Engineer: The target is a cullin neddylation domain-containing protein from Rhabditida, possibly just one domain of it. Its sequence is: MSNKNATDEFSVNDNFQSKLTRIKVQLVTFKGETEPEKKETRTKVEDDRKHEIEAAIVRVMKSRKVLDHNNLITEVTQQLKHRFLPNPILIKKRIESLIERDYLARDAHDLKLYNYVA

The binder is a nanobody of 117 residues, starting as: QVQLVESGGGLVQAGGSLRLSCAASGIIFSDYVMAWYRQDPGKQRALVARIFKGGSTYYDDSVKGRFTISRDNAKNTVHLQMNSLKPEDTAVYYCNAFDTWTFDEYWGQGTQVTVSS

Here is the predicted structure of the unmutated complex.
Amino acid sequence: MSNKNATDEFSVNDNFQSKLTRIKVQLVTFKGETEPEKKETRTKVEDDRKHEIEAAIVRVMKSRKVLDHNNLITEVTQQLKHRFLPNPILIKKRIESLIERDYLARDAHDLKLYNYVA
Amino acid sequence: QVQLVESGGGLVQAGGSLRLSCAASGIIFSDYVMAWYRQDPGKQRALVARIFKGGSTYYDDSVKGRFTISRDNAKNTVHLQMNSLKPEDTAVYYCNAFDTWTFDEYWGQGTQVTVSS
Repeated sequence: MSNKNATDEFSVNDNFQSKLTRIKVQLVTFKGETEPEKKETRTKVEDDRKHEIEAAIVRVMKSRKVLDHNNLITEVTQQLKHRFLPNPILIKKRIESLIERDYLARDAHDLKLYNYVA
Repeated sequence: QVQLVESGGGLVQAGGSLRLSCAASGIIFSDYVMAWYRQDPGKQRALVARIFKGGSTYYDDSVKGRFTISRDNAKNTVHLQMNSLKPEDTAVYYCNAFDTWTFDEYWGQGTQVTVSS
């Protein structure tokens, strides 16, 4: 049971101290170490979400073969809303990346219409 | 302000060649899909050729093998090389730019191409 630990400021590194409460340390003098850890965690979440968005785009487009931009955004959002609410701008970025990598193509006559390639 | 300026139009004999150029300013050119359209009197503008951001191209069936679209991202230009011209190619030719991020579309003022027999 570690519920006795979190609010105790004596949880820093002492001569007998355990490292289990290191994350509860309130020593503002170590801000730099905390900032890199928060940034790395946020970056990993963002990378995971990018992959989930790309996978959803591919699943939708493989099924539909041809779909316009607004409907693609809607279907990707519906597939992902139970995990997180995807930013339409981020979805757009992933669409452009998939086009650049030849998994999708824009229709030559209607540039808001996407075709599944791969 | 976004501006597209066409040049290279004119009068040419059937079987001849012309090279159209379009200089773009006020845009981040690499974010645009570029195209040439043409308009016959009394008709709607029709797509002639398109070049995508990655360099892939589309041509109308009536110009395949005769026309070549190209882009120079360093100079912010798109070109249409028109070979083996026919009187049916007579039209006003328009440069077109599509911003893939905003979906905004821009047009030049056009350049006349006249092919005499």

Where on the target does it sit?

Analyst: The site combines target residues H69, K92, K93 and E96 in helices, R106 and Y114 in strands, and A108, H109, L111 and K112 in loops. Numbering is sequential along each chain and follows no antibody scheme. Every structure and binding verdict here comes from computation, not experiment.

Engineer: Could T100I, in the binder's CDR3, strengthen its hold on the target?

Analyst: No, it is predicted to reduce binding sharply. Binder T100 rests against target R106, and its backbone hydrogen-bonds to target K92. With isoleucine, the nanobody has no reliable placement. Losing the hydroxyl or adding bulk could be responsible, but there are no trustworthy new contacts to inspect. The starting design remains the current lead.

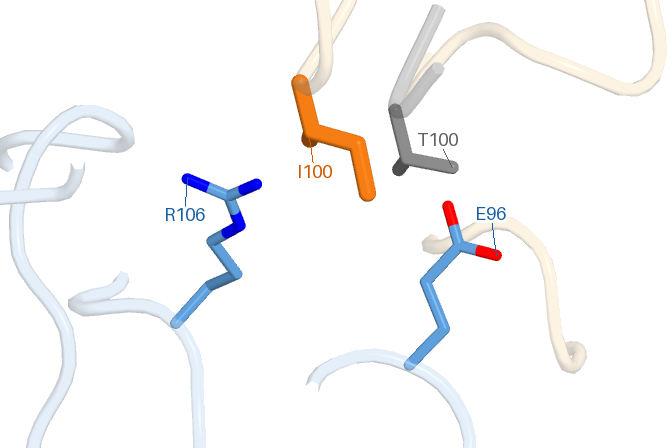
T100I near target E96 and R106, with the old side chain in gray, the new one in orange and target residues in blue. In every panel, a dashed line is a polar contact in that particular model; only those that persist from model to model count as bonds in the text.

Engineer: Can K53R, in CDR2, be regarded as beneficial for engaging the target?

Analyst: No, it is predicted to be detrimental. Binder K53 forms a salt bridge with target E96, whereas arginine keeps the charge but finds no lasting partner in this mutant. Binder F52 also loses its contact with target A108, and binder F103 with target K92, suggesting that the disturbance spreads across the interface. Lysine stays.

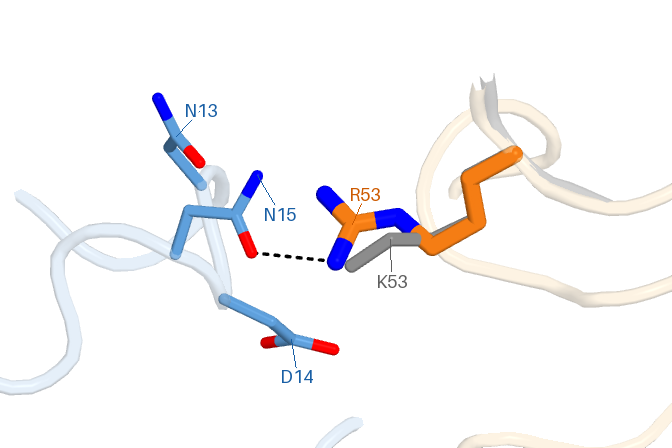
K53R with target N13, D14 and N15, the old binder laid onto the new pose.

Engineer: How does T100V compare with the current lead?

Analyst: It is expected to underperform by a wide margin. The mutant has no dependable pose, so nothing can be said to replace threonine's contacts with target K92 and R106. Valine has nearly the shape of threonine, with a methyl in place of the hydroxyl, which points to lost polarity more than size as the problem.

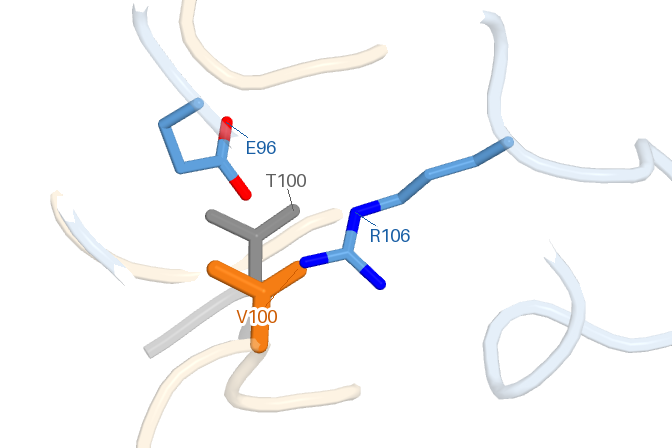
T100V beside target E96 and R106.

Engineer: Briefly, what does V33I in CDR1 do to binding?

Analyst: It improves predicted binding, and this mutant becomes the current lead. Binder V33 lies against target L111, and I33 keeps the same partner. Isoleucine is also nonpolar and branched near the backbone, but has one more carbon, which plausibly fills the space beside that leucine more snugly.

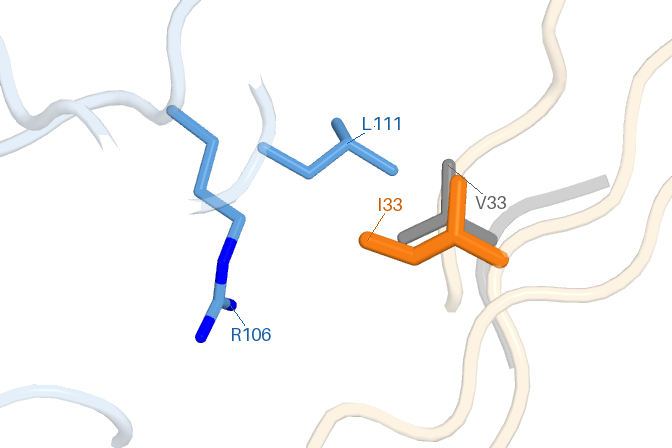
V33I beside target R106 and L111.

Engineer: With I33 carried forward, evaluate the effect of R50S, in CDR2, on affinity.

Analyst: Predicted affinity falls steeply. Binder R50 hydrogen-bonds to the backbone of target A108 while leaning on target L111. Serine is probably too short for either job, and the mutant cannot be placed on the target with confidence.

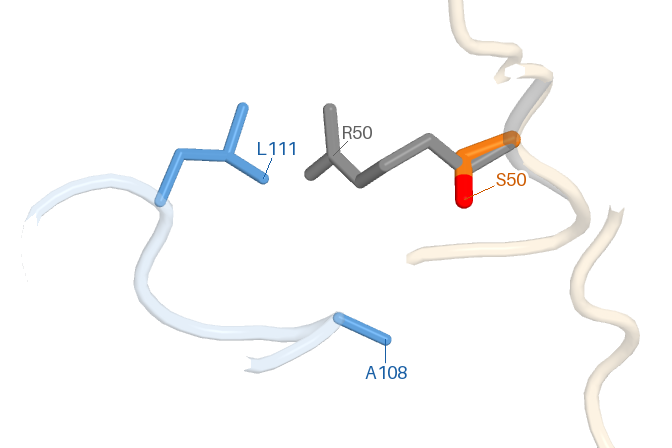
R50S with target A108 and L111, the mutant laid onto the earlier design's pose.

Engineer: Could K53R boost binding now that I33 is present?

Analyst: No, predicted binding stays about level. Arginine keeps lysine's salt bridge to target E96 and adds one to target E100. The addition brings no clear gain, perhaps because exposed charges are already well served by water. The same mutation hurts the starting design, so its effect appears to depend on the background. The current lead keeps K53.

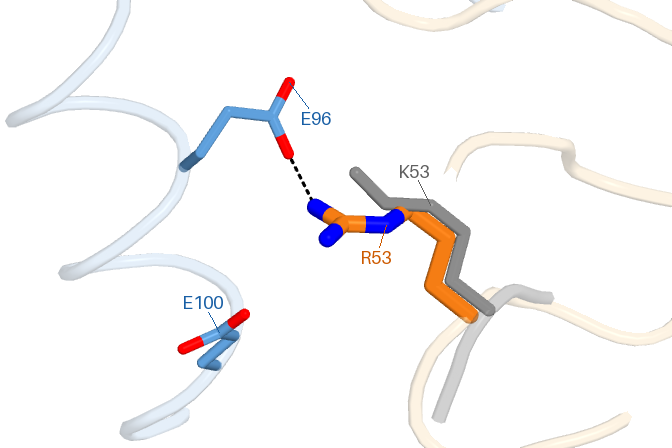
K53R beside target E96 and E100.

Engineer: Can F98W, in CDR3, be considered beneficial?

Analyst: Yes, it is predicted to be beneficial. Binder F98 contacts target L111, while the larger tryptophan reaches both L111 and R106, and binder T100 gives up its packing against R106. A broad aromatic ring suits both a leucine and the flat end of an arginine, which may explain the gain. The current lead now carries V33I and F98W.

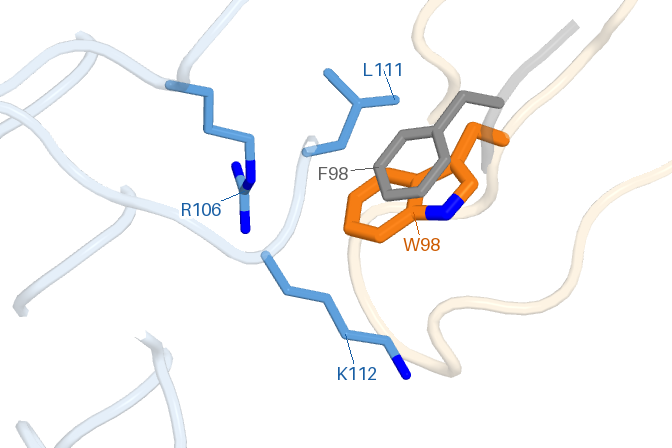
F98W among target R106, L111 and K112.

Engineer: Evaluate F52V, in CDR2, against that lead.

Analyst: It is predicted to fall far short. The ring of binder F52 covers target A108 and L111, but valine makes no persistent contact. Other losses follow: binder framework residue L47 leaves target H109, binder Y58 loses its hydrogen bond to that histidine, and binder K53 loses its salt bridge to target E96. The ring seems to help seat this whole side of the nanobody.

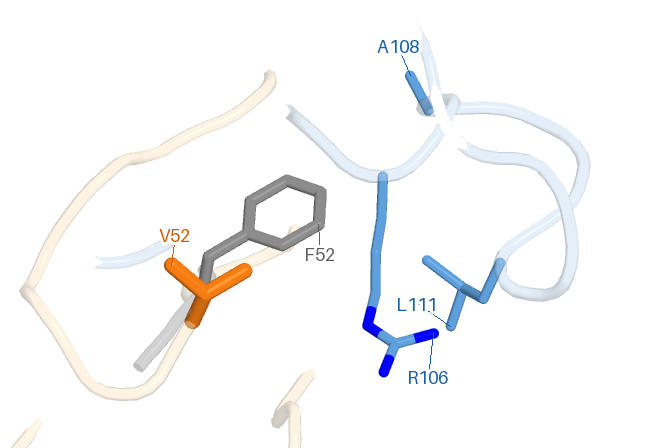
F52V with target R106, A108 and L111.

Engineer: In brief, how does S56R in CDR2 affect binding?

Analyst: It has essentially no predicted effect. Binder S56 has no stable contact with the target, and arginine reaches far enough to hydrogen-bond to the backbone of target R106. The cost of pinning down a flexible side chain may cancel that gain. The mutation is not carried forward.

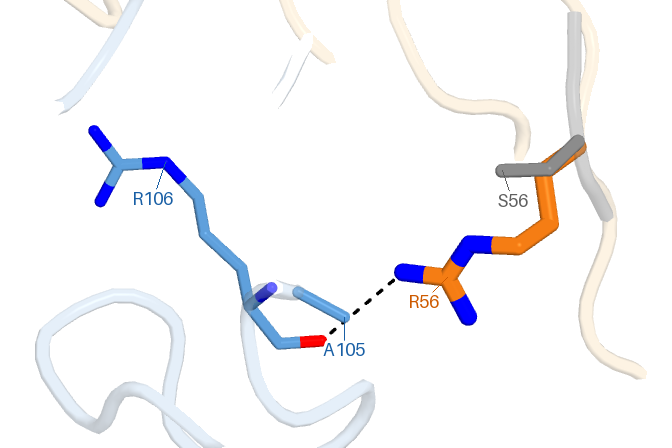
S56R near target A105 and R106.

Engineer: What is the effect of R50H on affinity?

Analyst: Computed affinity decreases greatly, and no convincing bound arrangement emerges. Histidine can donate a hydrogen bond, but it probably lacks arginine's reach to the backbone of target A108 while lying along L111. Together with serine, it suggests that polarity alone is insufficient here.

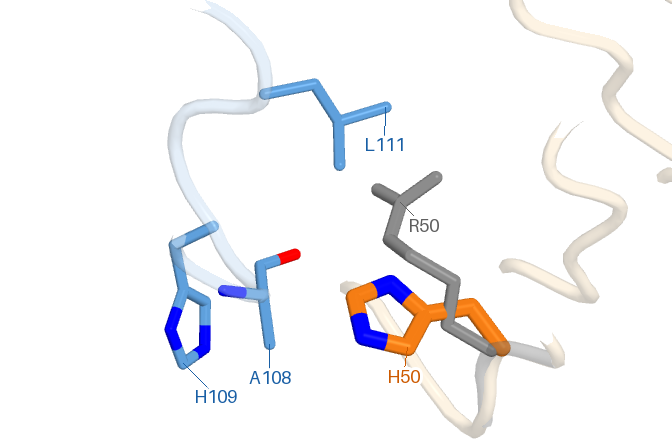
R50H with target A108, H109 and L111, the mutant laid onto the earlier design's pose.

Engineer: Could I33S tighten binding?

Analyst: No, it is expected to weaken binding severely. Where isoleucine presses against target L111, the small, polar serine only grazes it. Neighboring contacts rearrange: binder W98 moves from target R106 to D110, binder T100 returns to R106, and binder L47 picks up target A108. These apparently cannot make up for the lost hydrophobic fit.

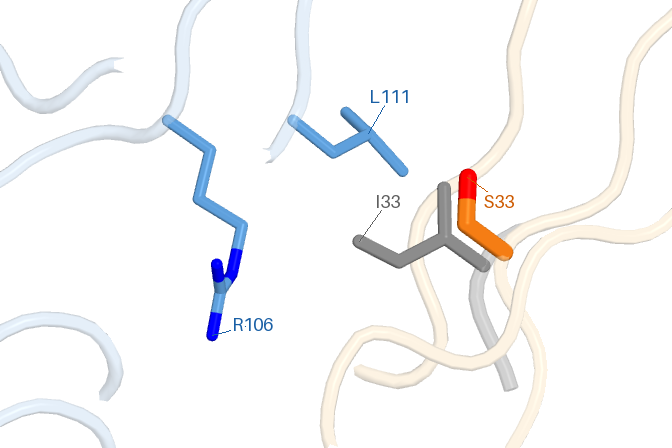
I33S beside target R106 and L111.

Engineer: Can T100R be regarded as helpful for engaging the target?

Analyst: No, it is predicted to be inconsequential. In the current lead, binder T100 only brushes target K92, E96 and R106. Arginine lies against E96 and forms a salt bridge with it, while binder K53 switches its own bridge from target E96 to E100. That looks like an exchange of partners with little net gain, and threonine stays.

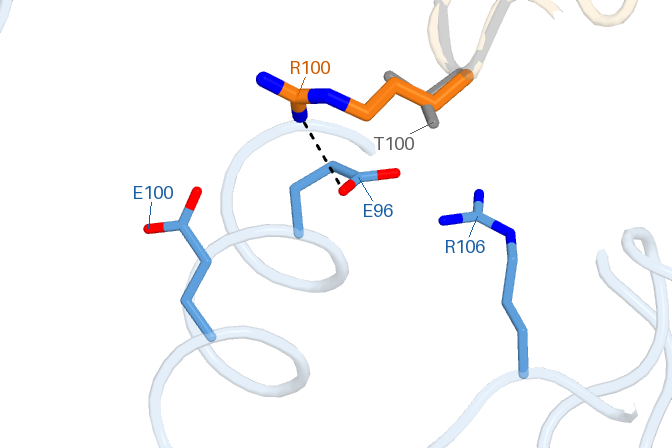
T100R with target E96, E100 and R106.

Engineer: How does I33M fare against the current lead?

Analyst: It is predicted to underperform badly. Isoleucine's contact with target L111 gives way to a complex too uncertain to interpret. Methionine is hydrophobic too, but longer, unbranched and more flexible. Taken with valine and serine, this suggests that the position needs a compact, branched, nonpolar shape.

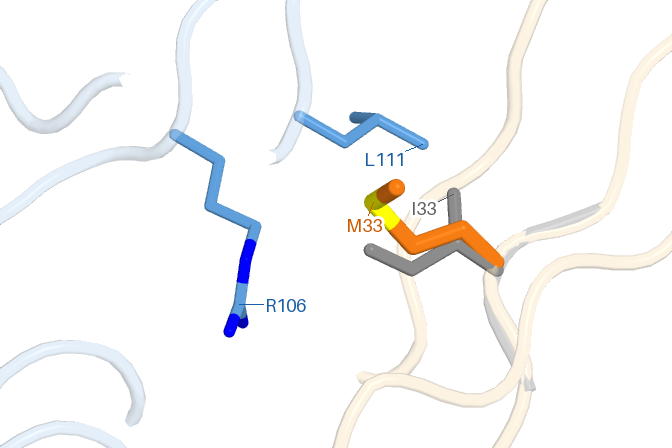
I33M with target R106 and L111, the mutant laid onto the earlier design's pose.

Engineer: Briefly: W98Q and binding?

Analyst: It greatly impairs predicted binding. Glutamine still touches target L111 but lacks tryptophan's contact with R106. Binder T100 settles back against R106, and binder F103 loses target K92. Since tryptophan also beats phenylalanine, a large aromatic surface is probably what counts here.

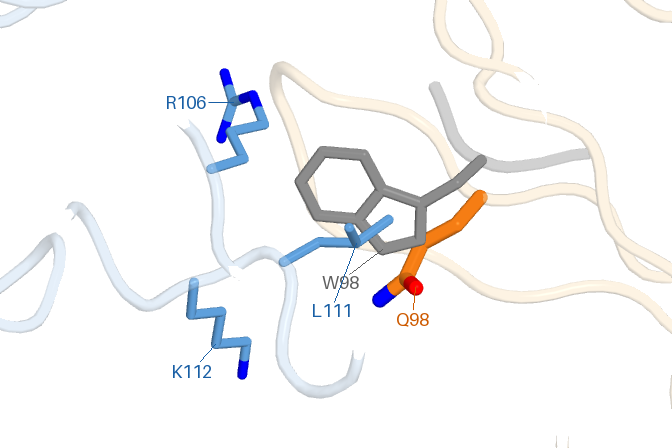
W98Q among target R106, L111 and K112.

Engineer: Evaluate the effect of T100W on affinity.

Analyst: Modelled affinity drops markedly. In place of threonine's glancing contacts, tryptophan rests on target E96 and its backbone hydrogen-bonds to target R106, but binder F52 loses target A108. A bulky, mostly nonpolar ring may be poorly suited to these charged surroundings. That would fit the poor showing of valine and isoleucine, and the tolerance of arginine.

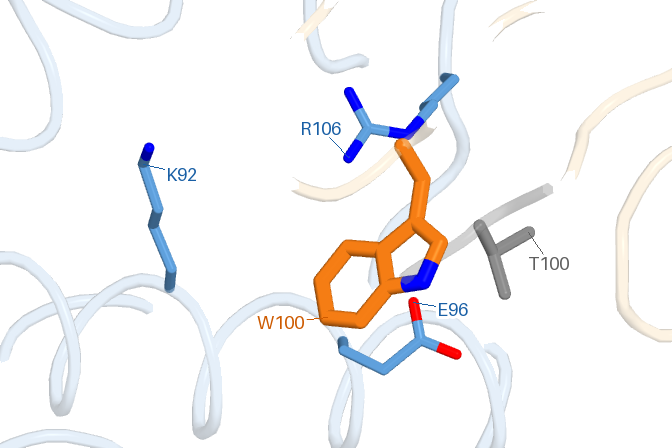
T100W with target K92, E96 and R106.

Engineer: Could T102I, in CDR3, boost binding?

Analyst: No, it is predicted to reduce binding. Threonine and isoleucine both just skim target K92, while elsewhere binder L47 loses its contact with target H109. The local contacts do not explain the decline.

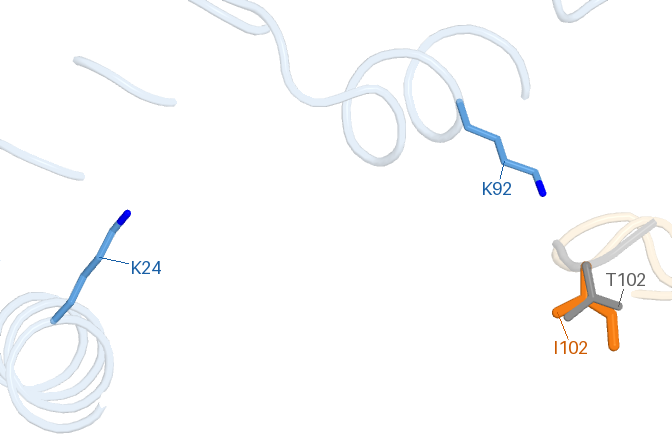
T102I near target K24 and K92.

Engineer: Which design comes out best overall?

Analyst: The one carrying V33I and F98W. It is predicted to bind far better than the starting design, and its interface is modelled with confidence. Its sequence is: QVQLVESGGGLVQAGGSLRLSCAASGIIFSDYIMAWYRQDPGKQRALVARIFKGGSTYYDDSVKGRFTISRDNAKNTVHLQMNSLKPEDTAVYYCNAWDTWTFDEYWGQGTQVTVSS

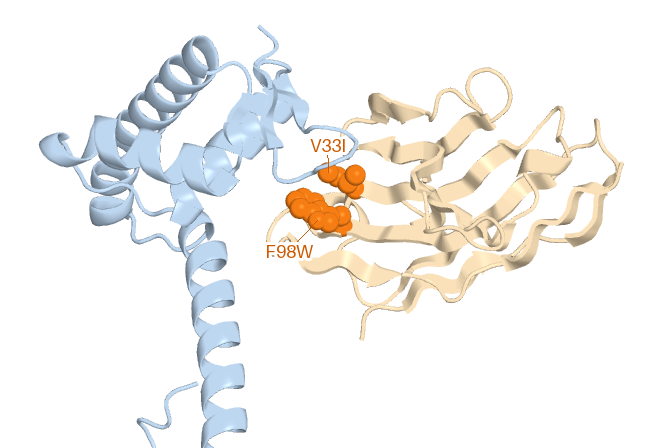
The whole final complex, with the target in pale blue, the binder in pale orange and the side chains changed by V33I and F98W as orange spheres.

Engineer: So what does this target want from a binder?

Analyst: The predictions favor a close fit around target L111. On the binder, that means a branched isoleucine at 33, an arginine at 50 that also reaches the backbone of target A108, an aromatic ring at 52, and a tryptophan at 98 that extends to target R106.

Around that core, binder L47 and Y58 hold target H109, and a positive charge at binder 53 pairs with target E96. Binder W101 lies against target K92 and K93, and binder F103 against target H69, K92 and K112. No mutant tests L47, Y58, W101 or F103, so their importance is inferred from contacts alone.

The predictions argue against shrinking binder positions 50, 52 or 98, placing serine or methionine at 33, or replacing the threonines at 100 and 102 with hydrophobic side chains. New arginines at 53, 56 or 100 are neutral at best, even when they add polar contacts. The predicted gains come from modestly enlarging side chains that already face target L111 while preserving their branched or aromatic character.